Designing a minibinder for a Thermofilum THUMP domain-containing protein

Target sequence: MVCHEVIVSVESGHENRVARDLLDLLFPYDTSVNLKEKKAGKIILNTCINAEALASVLKKYPVRHLLKVKFVVRRIAGSDINKVVEEVVSFFTQNRVPVGKISVRLGKLEGWKQEFYTQIMERLRKAGLLNTNKGTYTIEVDEHGDVLLTEVVYTRESPKT

Starting binder, 79 residues: NFPFFGDPDKALKISLKARKKFDKQIEKIGIEKLATPEGRQEFIEALKDEFAKDGVTDEELTELLNPRIDFWLNYYKSQ

In silico complex, binder last:
Amino acid sequence: MVCHEVIVSVESGHENRVARDLLDLLFPYDTSVNLKEKKAGKIILNTCINAEALASVLKKYPVRHLLKVKFVVRRIAGSDINKVVEEVVSFFTQNRVPVGKISVRLGKLEGWKQEFYTQIMERLRKAGLLNTNKGTYTIEVDEHGDVLLTEVVYTRESPKT
Amino acid sequence: NFPFFGDPDKALKISLKARKKFDKQIEKIGIEKLATPEGRQEFIEALKDEFAKDGVTDEELTELLNPRIDFWLNYYKSQ
């Protein structure tokens, strides 16, 4: 049984209610579900159900104030850039799964983030795995410098126009 | 394989009914009294007869509700 982090974006001020509602919703499917972190606009859970099951439950039972849910398929500790790049590329090449989005905060340049982005883009392009139309995975660098491979399993529907 | 009744929808419905009653019990006796082992036991005991009508054994109800009550208490303490 493999368990994963789930990163949840919530309307600010509703974190406690959303955490309660998500834990109540998921507990019948996974008795080990637990709250890992809660902060302004963000909740992190651990769950042992897979991404497909999580997406299905969230679609069937809408949760108020829920903005987005990302399923973390892999967390790679920030370390030597070459090791991190190889681990990311290996994941996608071994699974033959295209990448739809790379989300790296490149604001004031931290040199390793720009080099990471460049290497990943080149390696995935050469492998034919960079496909914004078909990709379901996102590569993110978090606030601690860890690289997350995530899948969006829920996004709140936009108001109709 | 689902942990309760083989039917997570049934377990969810029972949990949500119990949560509504838990919220009312908080209003009645307060979080401090309900958070005690005695308050928790009194709450679960009060629900056993109601959920027996739905085919839920005392053991099943206790297994479902104990971890949920821990989460609900944490919610109220963090308010």
């Amino acid at each position: 049984m493999v368990c994963h982090e789930v990163i949840v974006s919530v309307e600010s001020g509703h974190e406690n209610r959303v955490a309660r509602d998500l834990l109540d919703l998921l507990f019948p499917y996974d008795t080990s579900v637990n709250l890992k972190e809660k902060k302004a606009g963000k909740i992190i859970l651990n769950t042992c159900i897979n991404a497909e099951a999580l997406a299905s439950v969230l679609k069937k039972y809408p949760v108020r104030h829920l903005l987005k849910v990302k399923f973390v398929v892999r967390r790679i500790a920030g370390s030597d850039i070459n090791k991190v790049v190889e681990e990311v590329v290996s994941f996608f090449t071994q699974n033959r799964v295209p990448v739809g989005k790379i989300s790296v905060r490149l604001g004031k340049l931290e040199g390793w983030k720009q080099e990471f982005y460049t290497q990943i883009m080149e390696r995935l392009r050469k492998a034919g795995l960079l496909n914004t139309n078909k990709g379901t995975y996102t590569i993110e660098v978090d606030e601690h410098g860890d690289v997350l491979l995530t899948e969006v399993v829920y996004t709140r529907e936009s108001p109709k126009t | 394989n689902f942990p309760f009744f083989g039917d997570p929808d049934k377990a969810l419905k029972i949990s949500l009914k119990a949560r509504k009653k838990f919220d009312k019990q908080i209003e009645k006796i307060g979080i401090e009294k309900l958070a005690t082992p005695e308050g928790r036991q009194e709450f679960i005991e009060a629900l056993k007869d109601e959920f027996a009508k739905d085919g839920v054994t005392d053991e099943e109800l206790t297994e479902l509700l104990n971890p949920r009550i821990d989460f609900w208490l944490n919610y109220y303490k963090s308010q």

The site on this Thermofilum protein is mostly helical. Target N16, R17, R20, D21 and D24 form a polar, charged stretch, while L23, L25, F27, P28 and Y29 offer nonpolar surface, joined by K60 and the loop residues T31 and Y61. The binder meets them with its N-terminal loop, helix 1 and helix 4.

All structures and binding changes here are a computational model's predictions, not measurements. Each step mutates the baseline, the best binder so far, and is compared with it.

1. What happens when D9E in helix 1 and D54E in a loop each lengthen an acidic side chain? Result: a predicted gain. Binder D9 forms a salt bridge with target K60 and hydrogen bonds with target Y29 and Y61, whereas E9 holds only the salt bridge in this structure. Position 54 has no steady target contact either way. Glutamate may reach the lysine more comfortably, but this step cannot divide the credit. Both mutations enter the baseline.

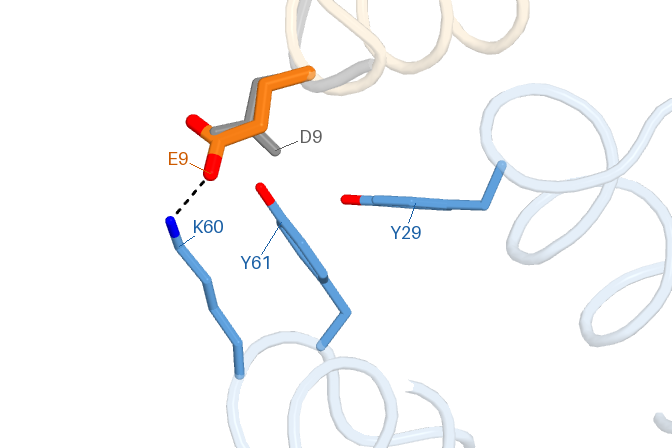
D9E beside target Y29, K60 and Y61, with the old side chain gray, the new one orange and target residues blue. Here and below, any dashes link polar atoms that lie close in one sampled model; the discussion ignores those that don't recur across predictions.

2. How does the binder fare with P8E in helix 1 and Y75I in helix 4? Result: predicted binding is far weaker. Binder P8 rests against target P28 and Y29, and binder Y75 against target N16 and R20. The variant cannot be placed reliably on the target. A charge in a nonpolar contact or the loss of a broad ring could be responsible, and neither mutation is kept.

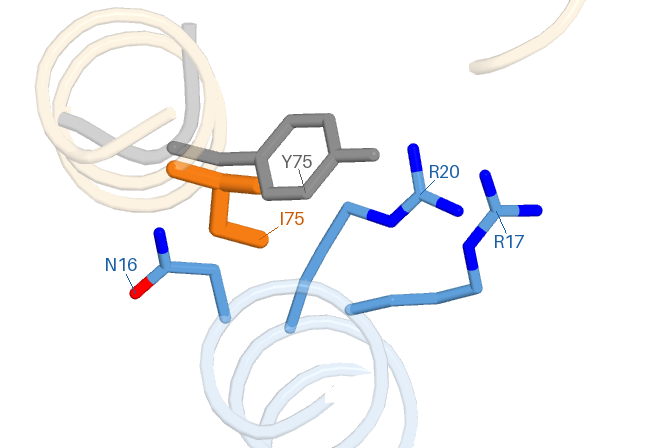
Y75I, overlaid on the baseline's pose, with target N16, R17 and R20.

3. What about F4Y in the N-terminal loop together with A11G in helix 1? Result: a large predicted loss, with the binder's position left uncertain. Binder F4 lies against target F27 and T31, and binder A11 against target P28. The added hydroxyl may be awkward to bury, while glycine removes a methyl group and tends to loosen helices. The baseline stands.

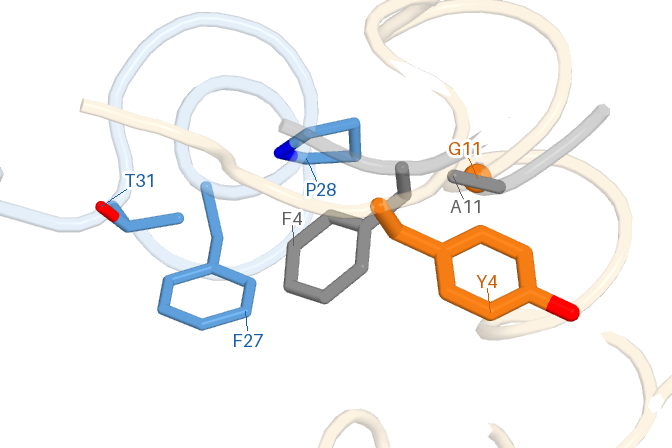
F4Y and A11G, overlaid on the baseline's pose, near target F27, P28 and T31.

4. What comes of K24A in helix 1 and A52K in helix 3, which remove one lysine and add another? Result: the pair comes out ahead in the prediction. Neither binder position touches the target steadily before or after, so the contacts do not explain the gain. An effect on the binder's own fold is possible. Both mutations are carried forward.

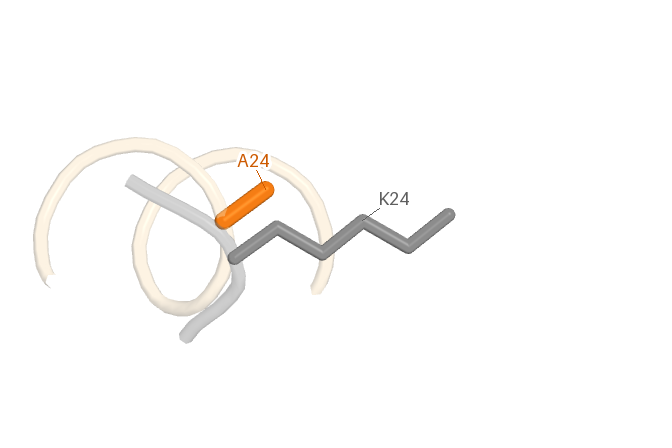
K24A, with no target residue close enough to draw.

5. What does R19K, which retains a positive charge in helix 1, do? Result: it is predicted to impair binding severely, and no dependable complex emerges. Binder R19 forms salt bridges with target D21 and D24 while lying against target R20, despite their like charges. Arginine's flat guanidinium group can engage several oxygens and stack against another arginine, which lysine probably cannot reproduce. R19 stays.

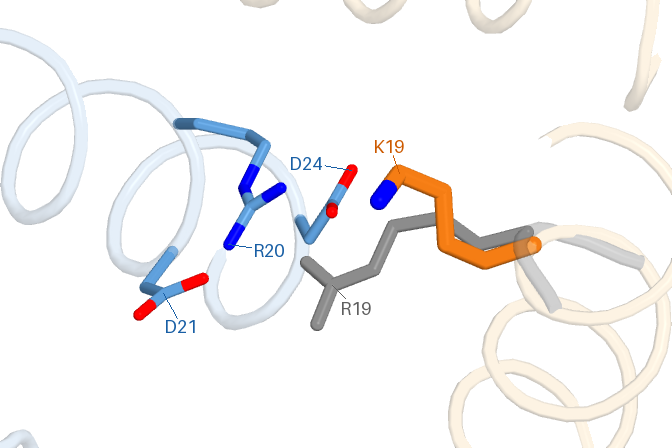
R19K, overlaid on the baseline's pose, with target R20, D21 and D24.

6. What is the effect of S78V, at the end of helix 4? Result: it falls far behind in the prediction, without a reliable placement. Binder S78 only grazes target N16 in the baseline, too slight a contact to explain this. Branched valine may suit the helix end poorly. The serine is retained.

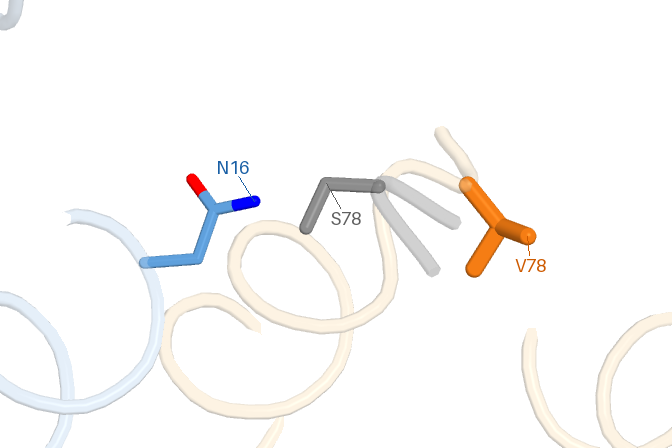
S78V, overlaid on the baseline's pose, next to target N16.

7. How do F4L in the loop and S78R in helix 4 work together? Result: predicted binding is much weaker, and the docking becomes uncertain. Leucine lacks the flat ring that binder F4 sets against target F27 and T31. Arginine puts bulk and charge where binder S78 brushes target N16. Either could matter, and both are dropped.

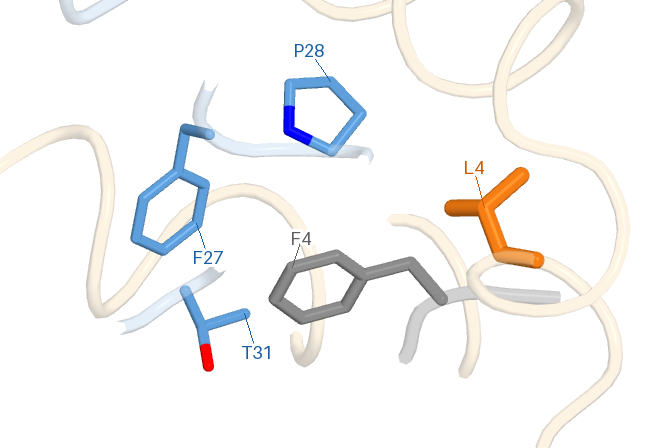
F4L with target F27, P28 and T31.

8. What follows from P8L alone, a nonpolar exchange in helix 1? Result: a steep predicted loss, with no trustworthy arrangement of the two proteins. Binder P8 fits against target P28 and Y29. Since glutamate here also belonged to a losing variant, proline's compact ring and constrained backbone probably matter more than hydrophobicity alone. P8 remains.

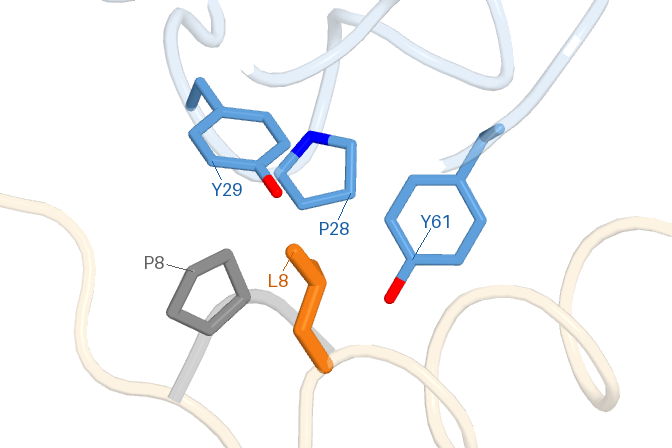
P8L with target P28, Y29 and Y61.

9. Where do E9L in helix 1 and Y75R in helix 4 leave the design? Result: far behind in the prediction, its position unresolved. In this baseline, binder E9 pairs with target K60 and hydrogen bonds to target Y61, and leucine can do neither. Binder Y75 lies along target N16, R17 and R20, where another arginine could be repelled. The two effects cannot be separated, and the baseline holds.

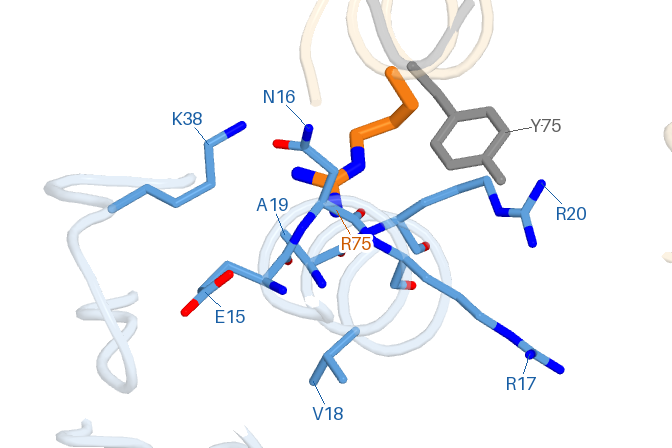
Y75R, overlaid on the baseline's pose, near target N16, R17, R20 and their neighbours.

10. What if E9D alone restores the original aspartate? Result: predicted binding is weaker. Like E9, binder D9 reaches target K60 and Y61, and it adds a hydrogen bond to target Y29. An extra contact is therefore no guarantee of a gain. The longer glutamate may offer better geometry, which suggests it contributed in step 1. E9 is kept.

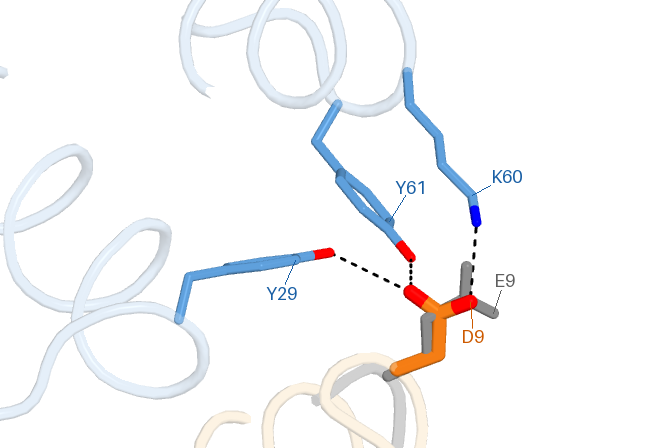
E9D with target Y29, K60 and Y61.

11. How does the interface respond to P3V in the loop and L12G in helix 1? Result: the pair is predicted to impair binding greatly, leaving the complex ill-defined. Binder P3 touches target T31, and binder L12 nestles against target L25 and Y61. Glycine would empty that nonpolar contact, and valine may relax the loop. Their shares are unknown, and neither is adopted.

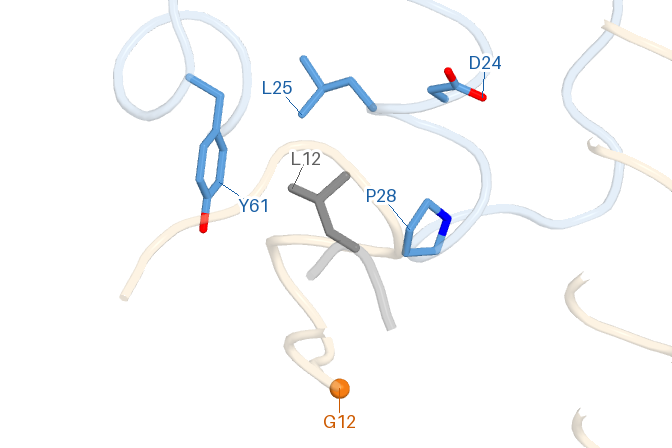
L12G, overlaid on the baseline's pose, with target D24, L25, P28 and Y61.

12. What happens if F2Y in the loop accompanies E9D? Result: predicted binding is essentially unchanged. Binder Y2 leans on target Y29 just as F2 does, and binder D9 again bonds with target Y29, K60 and Y61. Because E9D alone falls behind, the tyrosine may be compensating, though its contacts do not show how. The baseline is not replaced.

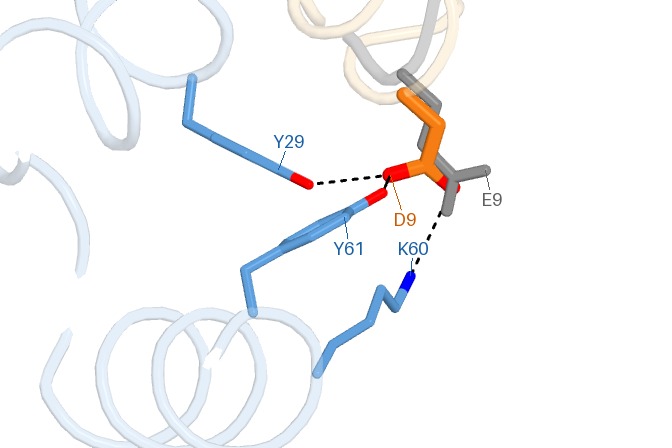
E9D with target Y29, K60 and Y61.

13. And if the loop mutation D7N accompanies E9D? Result: a large predicted loss. Binder position 7 has no steady target contact with either residue, and D9 makes its familiar bonds while also resting on target Y61. Elsewhere, binder F4 leaves target F27 and T31, and binder W72 no longer lies against target D24. New contacts, binder D23 with target R20 and binder F71 with target V33, do not make up for it. The loss exceeds that of E9D alone, so D7 may help organize the loop. Both mutations are discarded.

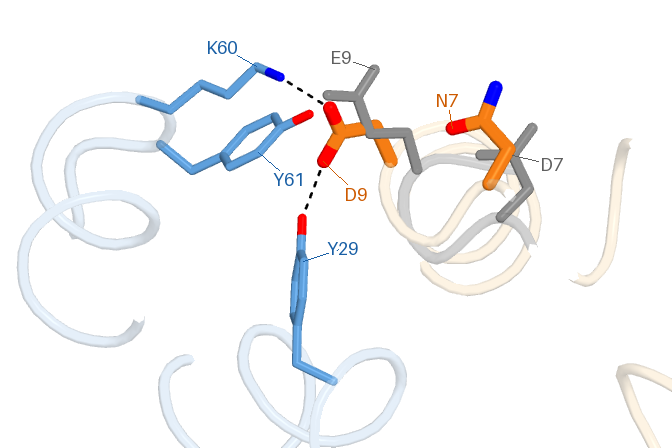
E9D and D7N, with target Y29, K60 and Y61.

14. What do R19W in helix 1 and S78H in helix 4, two ring side chains, bring? Result: much weaker predicted binding and no convincing placement. Tryptophan cannot form binder R19's salt bridges with target D21 and D24, a plausible cause. Histidine also alters binder S78's faint contact with target N16, so the blame is uncertain. The baseline continues.

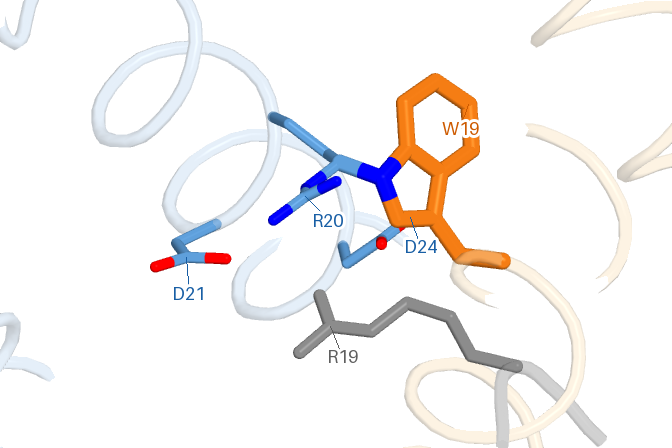
R19W with target R20, D21 and D24.

15. What does reversing the charge with R19D do? Result: the design comes out far behind in the prediction and has no settled position. An aspartate might attract target R20, but it would face target D21 and D24, the acids that binder R19 bridges. Taken with lysine and tryptophan, this suggests a need for both arginine's charge and its shape. The mutation is set aside.

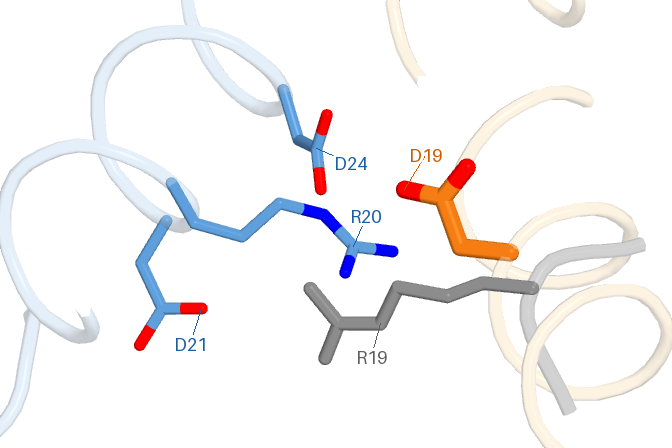
R19D with target R20, D21 and D24.

16. What is the outcome of L12W, a larger nonpolar side chain in helix 1? Result: a heavy predicted loss, with the binding arrangement in doubt. Binder L12 sits against target L25 and Y61, where tryptophan may be too bulky. Together with the glycine-containing variant, this points to a space suited to a medium side chain. L12 stays.

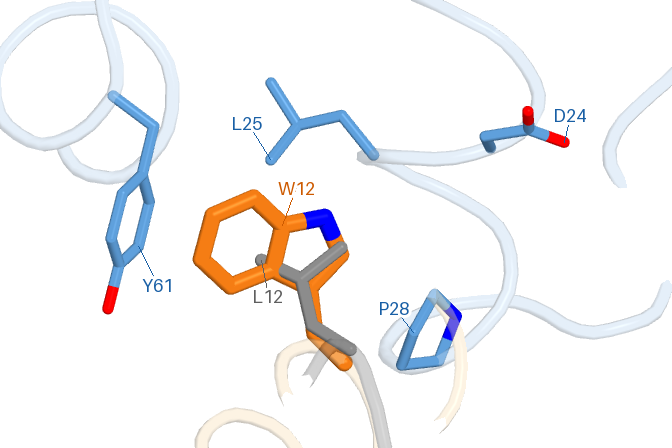
L12W with target D24, L25, P28 and Y61.

17. How about S15L, which exchanges a small polar residue in helix 1 for a nonpolar one? Result: it is predicted to improve binding. Binder S15 has no steady target contact, whereas L15 settles against target D24 and P28, probably filling unused space. Nearby, binder F71 comes to rest on target R20 as binder R19 and W72 lose their close fit against it. S15L joins the baseline.

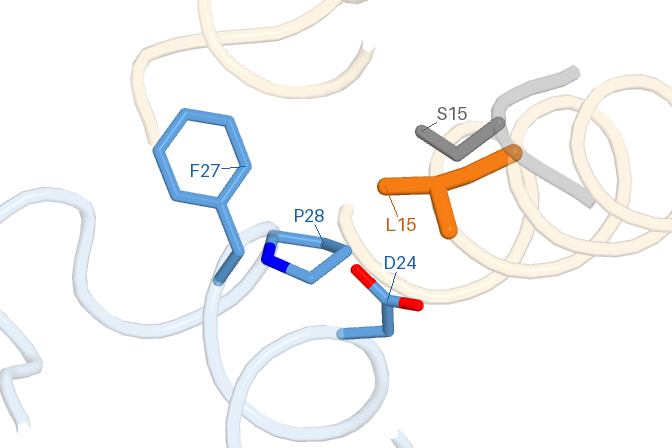
S15L with target D24, F27 and P28.

18. What do F2E in the loop and L15Y in helix 1 produce? Result: predicted binding is far weaker. Binder E2 gives up F2's contact with target Y29. Binder Y15 keeps target P28 but trades target D24 for F27, while binder P67 loses target F27 and binder R68 no longer lies against target D24. The tyrosine may crowd helix 4, though the missing ring at position 2 could also contribute. Neither is kept.

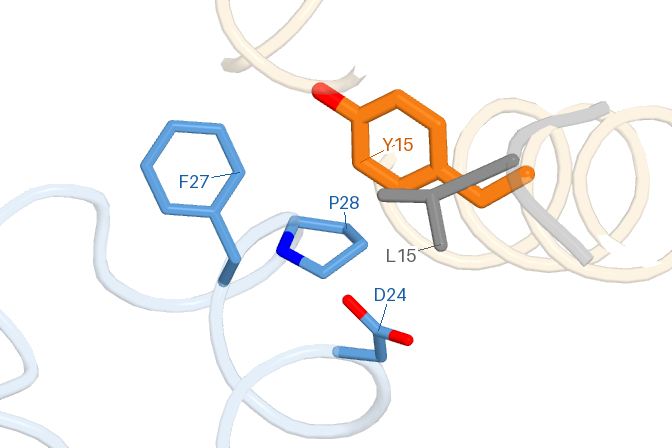
L15Y with target D24, F27 and P28.

19. What results from L15H in helix 1 with P67A in helix 4? Result: a predicted loss. Binder H15 hydrogen bonds to target D24 and touches target F27, but lacks leucine's contact with target P28. Binder A67 only skims target F27, which P67 meets fully, and binder R68 again loses its snug fit against target D24. The new hydrogen bond apparently cannot offset the combined changes, so the baseline stands.

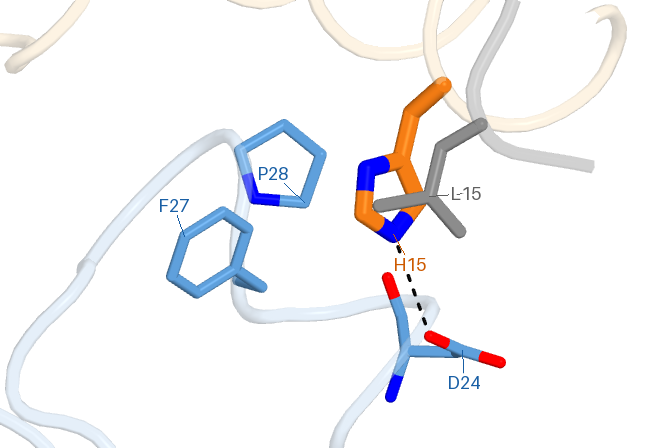
L15H with target D24, F27 and P28.

The best design is the one from step 17, carrying D9E, S15L, K24A, A52K and D54E. It comes out far ahead of the starting binder in the prediction, with a confidently modelled interface.

Final sequence: NFPFFGDPEKALKILLKARKKFDAQIEKIGIEKLATPEGRQEFIEALKDEFKKEGVTDEELTELLNPRIDFWLNYYKSQ

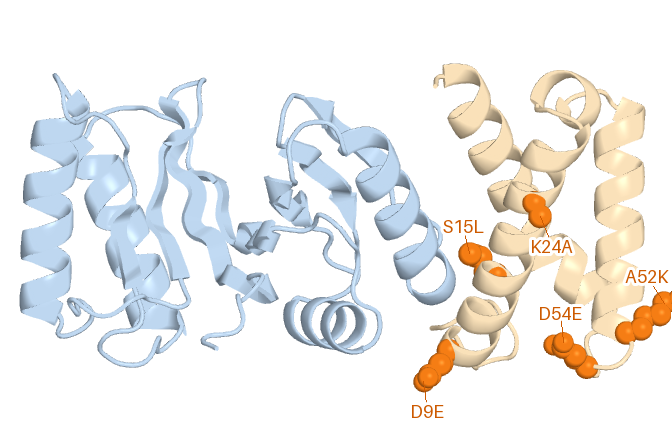
The final complex, with the target pale blue, the binder pale orange and side chains that differ from the start as orange spheres.

For this target, the predictions favor a closely fitted nonpolar surface flanked by specific charges. Single mutations give the clearest guidance: the binder does best with proline at 8 against target P28 and Y29, leucine at 12 against target L25, P28 and Y61, and leucine at 15 against target D24 and P28. On either side, the predictions prefer glutamate at 9 for target K60 and Y61, and arginine at 19 for target D21 and D24. Serine at 78 is also worth keeping, though its contacts do not explain why.

Paired mutations suggest, less firmly, retaining binder F4 and P67 against target F27, Y75 against target N16 and R20, and an aromatic ring at 2 against target Y29. Binder L64, R68, F71 and W72 complete the helix 4 face, with R68 and W72 bonding to target D24, and binder D23 pairs with target R20, but none of these is varied.

The predictions discourage overfilling or hollowing out the nonpolar contacts, removing the negative charge of binder D7, and assuming that similar residues, such as lysine and arginine, are interchangeable.